The target was a bacterial heavy-metal-associated domain-containing protein, possibly just one domain of it: MKKINIEVGGMTCEHCVARVTKFVKNVKGVVDVNTSLKENKSYIEANDDVSVDSIKSAIEDAGYKPGKYEIK

The starting binder was a nanobody of 120 residues: EVQLVESGGGLVQPGGSLRLSCTTSTSLSIFQRLGWYRQAPGKQRELVASILKSGNTKYADSMKGRFTISRDNARNTVFLEMNNLTTEDTAVYYCNADRLIRPGDDYEYWGQGTQVTVSS

The two are predicted to dock like this:
């Protein structure tokens, strides 16, 4: 398991947060997603083989802008 | 006006297979997420499978690799291939599409459903 913390630009309300969460959860191997409007970030727990590029693509599909990220 | 029309439902014996189709009145490229849901009598509608514009797919845990979602952009069609069907798969199956106009402005569309009945 790994943790991916990633900036998400363009979220302005709780509807935006729910949409980002829904789309990121659509990535195979993502286990848990906590998206924070206040921090403009999404905190993701995923299997070790999940790529950040897949997470970025899901955020873009949701209509938002992925930014700087950190893998722990 | 976005319209989703499901087809391919019907009666099938346990262990059988069906392929559901959902034809959209528009290009699939306007949708950010496409999916299949189902509702059995007396139960809440539940996700079966979904696919993002980027190609990421998700299946409900109960599918156990028996179902496959796919799309044909040239034919504006989304498919659900269902294998090894059991009576517990009996439900009305609904096509679902998500359209994003702009951030914060999105719409969800539903088809009218196609009945799948798994019975001896």
């Amino acid at each position: 398991m790994k943790k991916i913390n990633i900036e998400v630009g363009g979220m302005t309300c709780e509807h935006c947060v729910a949409r980002v969460t829904k789309f990121v959860k659509n990535v195979k191997g993502v286990v848990d997603v906590n998206t924070s409007l206040k921090e403009n970030k999404s905190y993701i727990e995923a299997n070790d083989d999940v790529s950040v590029d897949s997470i970025k693509s899901a955020i873009e599909d949701a209509g938002y802008k992925p930014g700087k990220y950190e893998i722990k | 006006e976005v319209q989703l029309v499901e087809s391919g439902g019907g009666l099938v014996q346990p262990g059988g297979s069906l392929r559901l189709s959902c034809t959209t009145s528009t290009s699939l490229s306007i949708f950010q997420r496409l999916g299949w849901y189902r509702q059995a009598p007396g139960k809440q509608r539940e996700l079966v499978a979904s696919i993002l514009k980027s190609g990421n797919t998700k299946y409900a845990d109960s599918m156990k690799g028996r179902f496959t979602i796919s799309r044909d952009n040239a034919r504006n069609t989304v498919f659900l291939e269902m294998n090894n069907l059991t009576t517990e798969d009996t439900a009305v199956y609904y096509c679902n599409a998500d359209r994003l106009i702009r951030p914060g402005d999105d719409y969800e569309y539903w088809g009218q459903g196609t009945q799948v009945t798994v019975s001896s």

The site spanned two helical stretches of the target, one bearing H15, R19, K22, F23 and N26, the other A58 and D61, along with loop residues V27 and Y64. The binder's CDR1 lay against F23, its CDR2 reached from N26 to D61, and its CDR3 met H15, R19, K22 and Y64. Numbering runs sequentially along each chain rather than by an antibody scheme. All structures were modelled and all effects on binding predicted from them, not measured.

The way I see it, the first mutation, D to E at position 106, was a large predicted loss for binding. In CDR3, D106 had hydrogen-bonded to target H15 and formed a salt bridge with R19. E kept the charge and added a carbon, but the mutant could not be placed reliably, leaving the cause unclear.

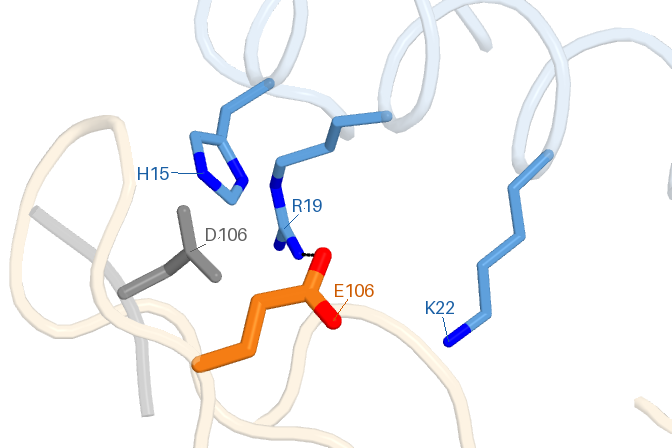
D to E at position 106 near target H15, R19 and K22, with the old side chain gray, the new one orange and target residues blue. Throughout, dashed lines are the polar contacts of just the one model drawn; some don't hold up in repeat predictions, and the text doesn't count them.

The outcome of R to M at position 33 was a loss in predicted engagement. This CDR1 arginine had packed on target K22 and F23 and hydrogen-bonded to N26. M removed the like charge beside K22 and kept the packing, but gave up that bond. Contacts shifted elsewhere too, with binder S54 losing a hydrogen bond to target D61.

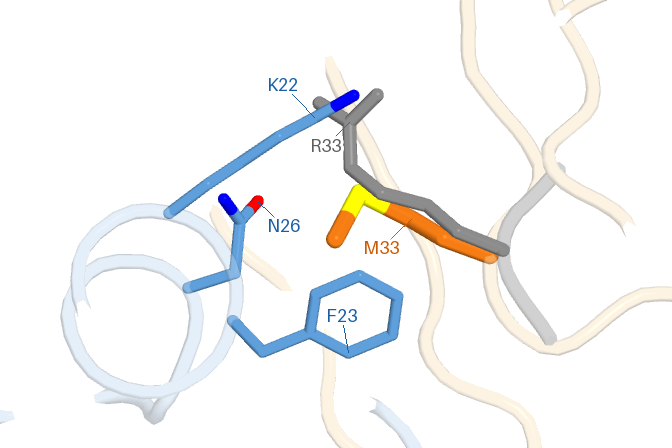
R to M at position 33, with target K22, F23 and N26.

Introducing N to H at position 56 gave a steep decline in predicted binding. In CDR2, N56 had made a backbone hydrogen bond with target N26 and rested on V27. The mutant yielded no dependable complex to explain the drop.

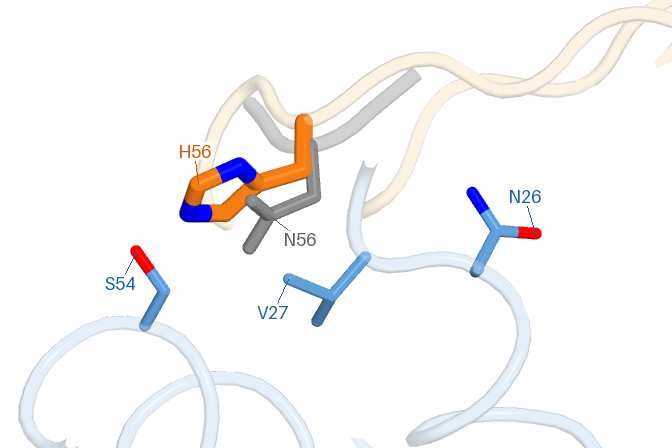
N to H at position 56, overlaid on the earlier pose, with target N26, V27 and S54.

As I read it, L to Q at position 52 with D to Q at position 98 was a large predicted loss. Binder L52 had nestled against target F23, N26 and A58, while D98 paired with R19. No convincing pose emerged. Making a hydrophobic contact polar or removing a salt bridge could each have been responsible.

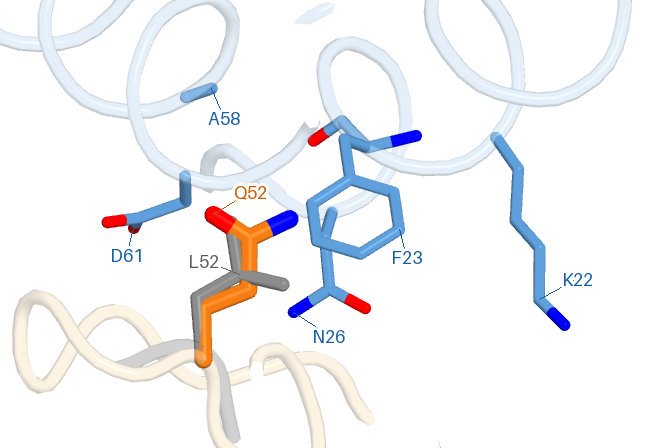
L to Q at position 52, overlaid on the earlier pose, with target K22, F23, N26, A58 and D61.

The outcome of S to I at position 54 was a severe loss in modelled binding. The binder's serine had hydrogen-bonded to target D61, with the backbone also taking part. The mutant's placement was uncertain, perhaps because isoleucine offered the carboxylate a branched hydrocarbon in place of a hydroxyl.

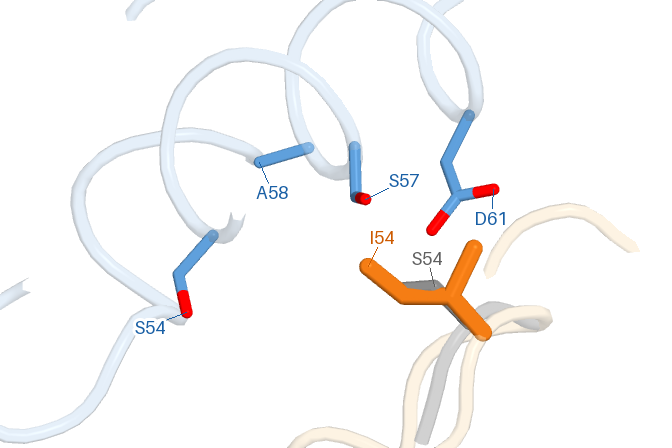
S to I at position 54, overlaid on the earlier pose, with target S54, S57, A58 and D61.

Combining N to H at position 56 with D to E at position 106 gave an improvement in predicted binding, and this mutant became the best design so far. H56 kept the contacts with target N26 and V27 and also packed on target S54, while E106 held H15 and R19 as before. Binder L100 lost its packing on R19, and G104 its bond to Y64. These contacts did not explain why mutations that fared badly apart worked together.

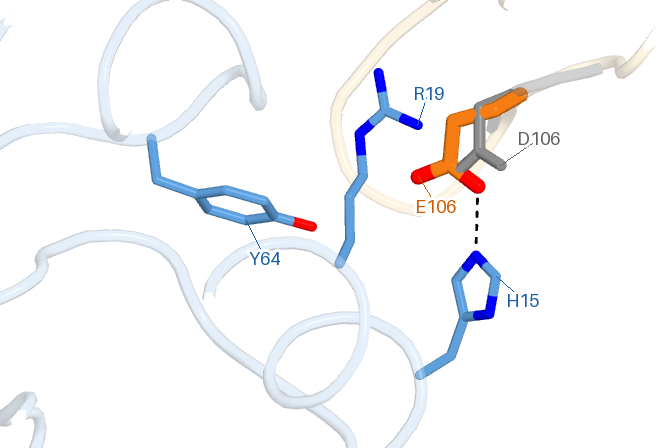
D to E at position 106, with target H15, R19 and Y64.

To my eye, Y to E at position 107 was a predicted gain for binding, and it joined the best design so far. Neither side chain at this CDR3 position touched the target consistently. Extra negative charge may have suited the nearby basic helix, but no contact showed it.

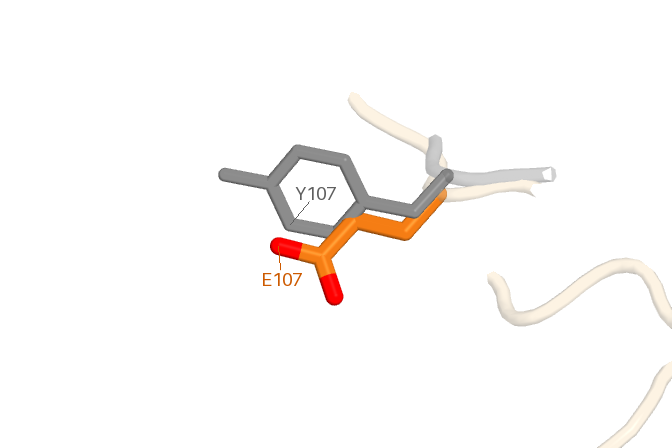
Y to E at position 107, with no target residue close enough to draw.

The outcome of Q to W at position 32 was a large loss in predicted engagement. In CDR1, Q32 had fitted against target F23 and D61. The mutant found no trustworthy pose, possibly because that space could not take an indole ring.

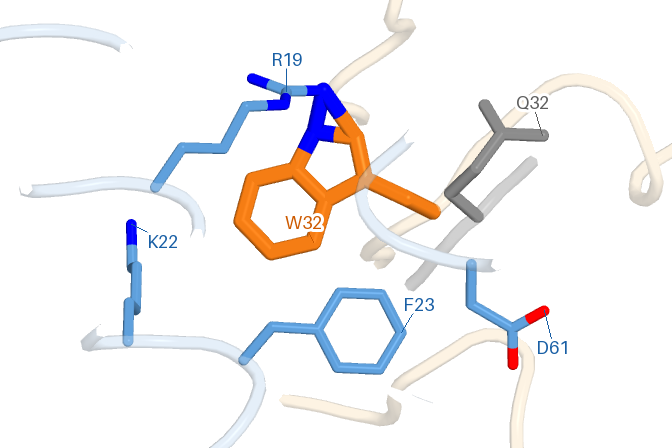
Q to W at position 32, with target R19, K22, F23 and D61.

Introducing G to L at position 104 brought a decline in computed binding. In the best design so far, this CDR3 glycine again had its backbone hydrogen bond to target Y64. Leucine touched C16 instead, and neighbouring P103 came off Y64, suggesting that the side chain displaced the loop tip.

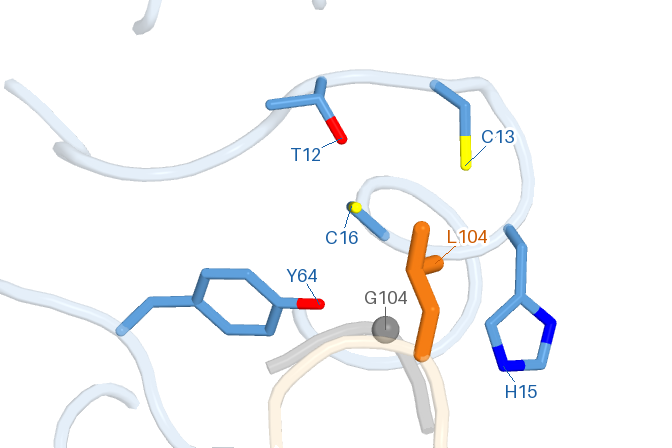
G to L at position 104, with target T12, C13, H15, C16 and Y64.

The way I see it, K to Y at position 53 was a major predicted loss for binding. This CDR2 lysine had only grazed target D61, yet the mutant could not be positioned reliably. Its positive charge may have mattered even without a close contact.

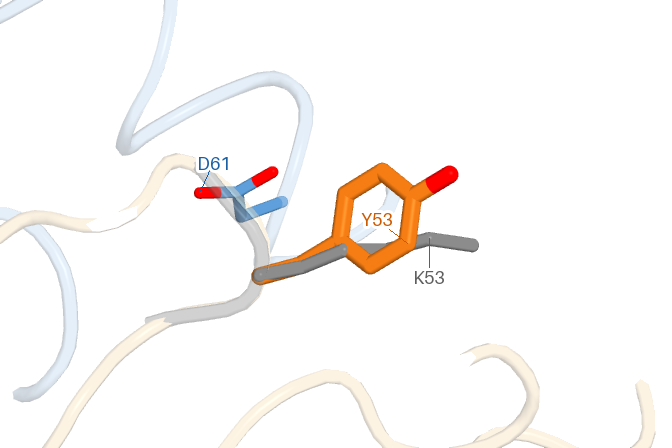
K to Y at position 53, overlaid on the earlier pose, with target D61.

The outcome of R to S at position 33 with L to P at position 100 was a heavy loss in predicted binding, with no credible pose. Serine lacked arginine's reach toward target K22, F23 and N26. Proline could have bent CDR3, where L100 had brushed R19, A62 and G63. The two effects could not be separated.

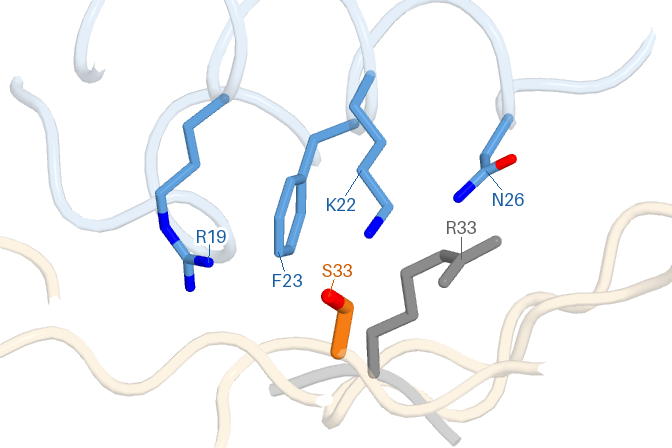
R to S at position 33, with target R19, K22, F23 and N26.

Putting in S to H at position 50 produced a sharp decline in expected binding. The small CDR2 serine had hydrogen-bonded to target N26. Histidine can form such bonds too, but the mutant had no well-defined pose, perhaps because its ring did not fit.

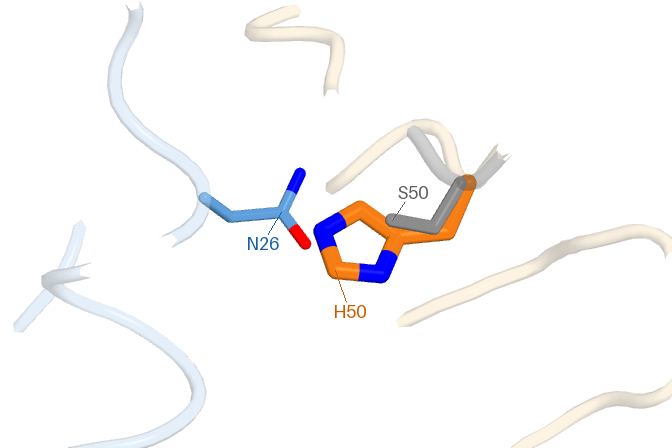
S to H at position 50, overlaid on the earlier pose, with target N26.

As I read it, T to L at position 57 was a non-event for predicted binding, and it was not kept. Threonine had skimmed target N26 and K28, and leucine skimmed only N26. Binder H56 gained hydrogen bonds to target S57 and the backbone of target S54, to no net benefit.

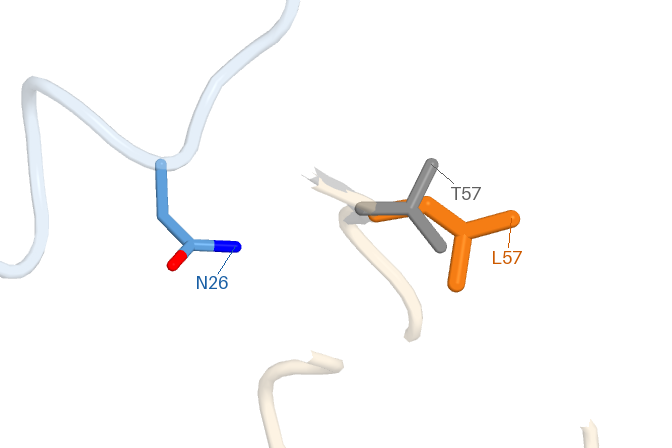
T to L at position 57, with target N26.

The outcome of K to S at position 53 was a large loss in modelled engagement. Serine replaced a glancing contact with a hydrogen bond to target D61, and binder E108 gained a salt bridge with K22. Those gains did not explain the result, though, as with tyrosine, the positive charge was gone.

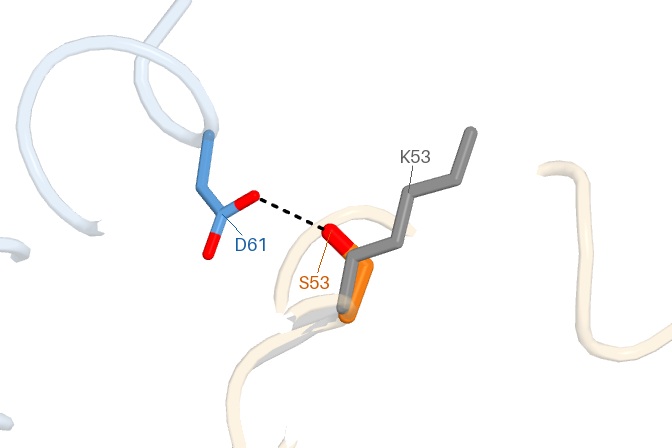
K to S at position 53, with target D61.

Introducing R to N at position 33 gave an improvement in predicted binding and a new best design so far. Asparagine packed only on target F23, leaving K22 and N26, while binder H56 gained a hydrogen bond to target S57. Relief of repulsion from K22 may have helped, but methionine had also removed the charge, so a compact polar side chain may have mattered too.

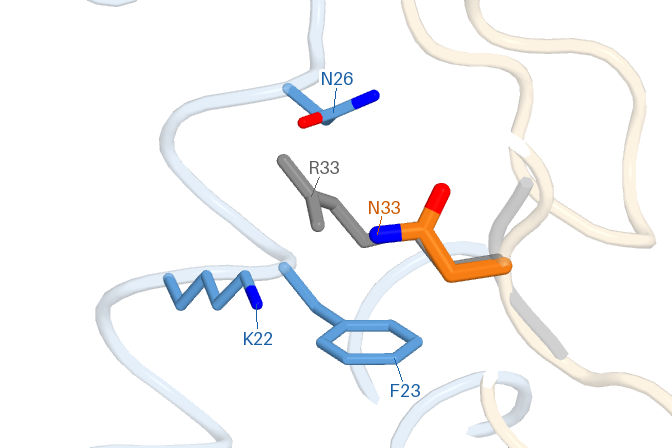
R to N at position 33, with target K22, F23 and N26.

To my eye, G to Y at position 104 was a large predicted loss. Tyrosine hydrogen-bonded to the backbone of target G10 and packed on G10, C16 and Y64. Yet, as with leucine, the backbone bond to Y64 and the packing of binder P103 disappeared, again suggesting that bulk disturbed the loop.

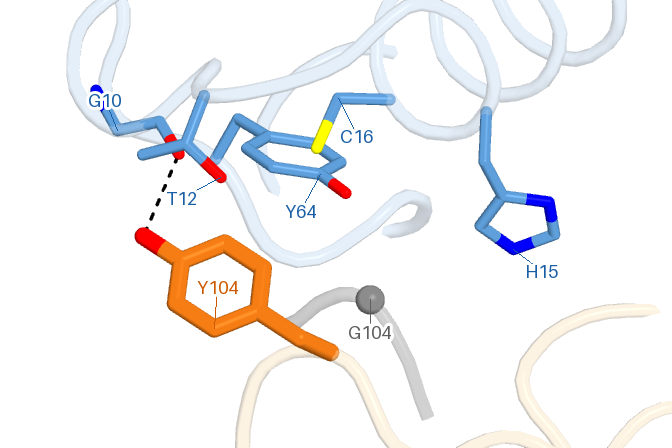
G to Y at position 104, with target G10, T12, H15, C16 and Y64.

The outcome of T to N at position 57 with P to M at position 103 was a steep loss in predicted binding. N57 still only brushed target N26, and M103 kept contact with Y64 while reaching G10. However, binder H56 lost its bond to target S57, and G104 its bond to Y64. Removing proline may have loosened CDR3, but neither mutation was tested alone.

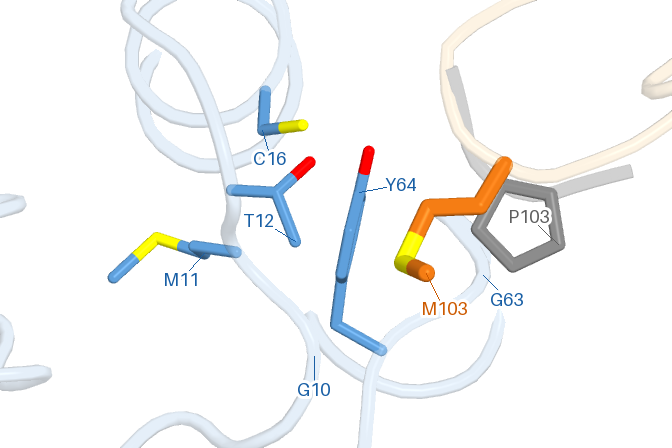
P to M at position 103, with target G10, M11, T12, C16, G63 and Y64.

Introducing K to H at position 53 brought a large decline in computed binding, and the mutant had no reliable pose. Histidine is shorter and mostly uncharged at neutral pH, so this again fitted the idea that lysine supplied useful charge near target D61.

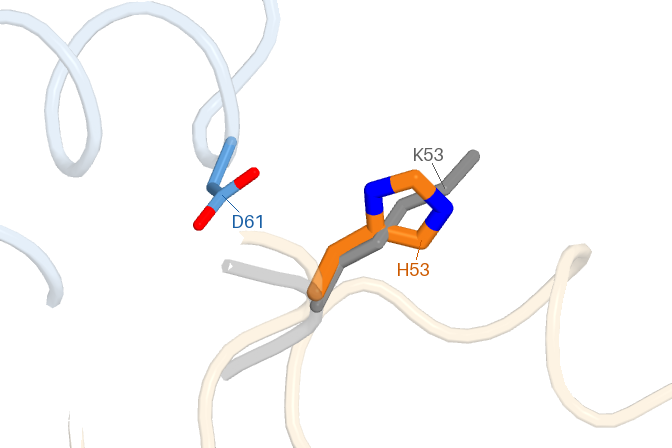
K to H at position 53, overlaid on the earlier pose, with target D61.

The best design overall carried R to N at position 33, N to H at 56, D to E at 106 and Y to E at 107. It was predicted to bind far better than the start, with a confidently modelled interface: EVQLVESGGGLVQPGGSLRLSCTTSTSLSIFQNLGWYRQAPGKQRELVASILKSGHTKYADSMKGRFTISRDNARNTVFLEMNNLTTEDTAVYYCNADRLIRPGDEEEYWGQGTQVTVSS

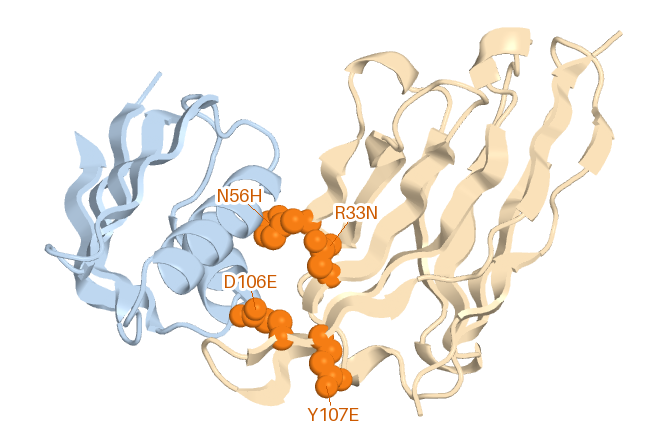
The final complex, with the target pale blue, the binder pale orange and the changed side chains as orange spheres.

Against this target, the predictions favored Q32, N33 and hydrophobic L52 around the target's F23, with small hydroxyl side chains at binder positions 50 and 54 bonding to target N26 and D61. They favored keeping K53 near D61, and acidic D98 and E106 facing the target's R19, with E106 also holding H15. Binder H56, lying against target V27, S54 and S57, helped when introduced with E106, and E107 helped without steady contact. A compact P103 and G104 tip suited the target's Y64.

The predictions argued against bulky replacements at binder positions 32, 50, 54 and 104, and against losing the lysine at 53. They also warned against trusting added contacts, which often came without any gain, or judging a pair of mutations by its parts.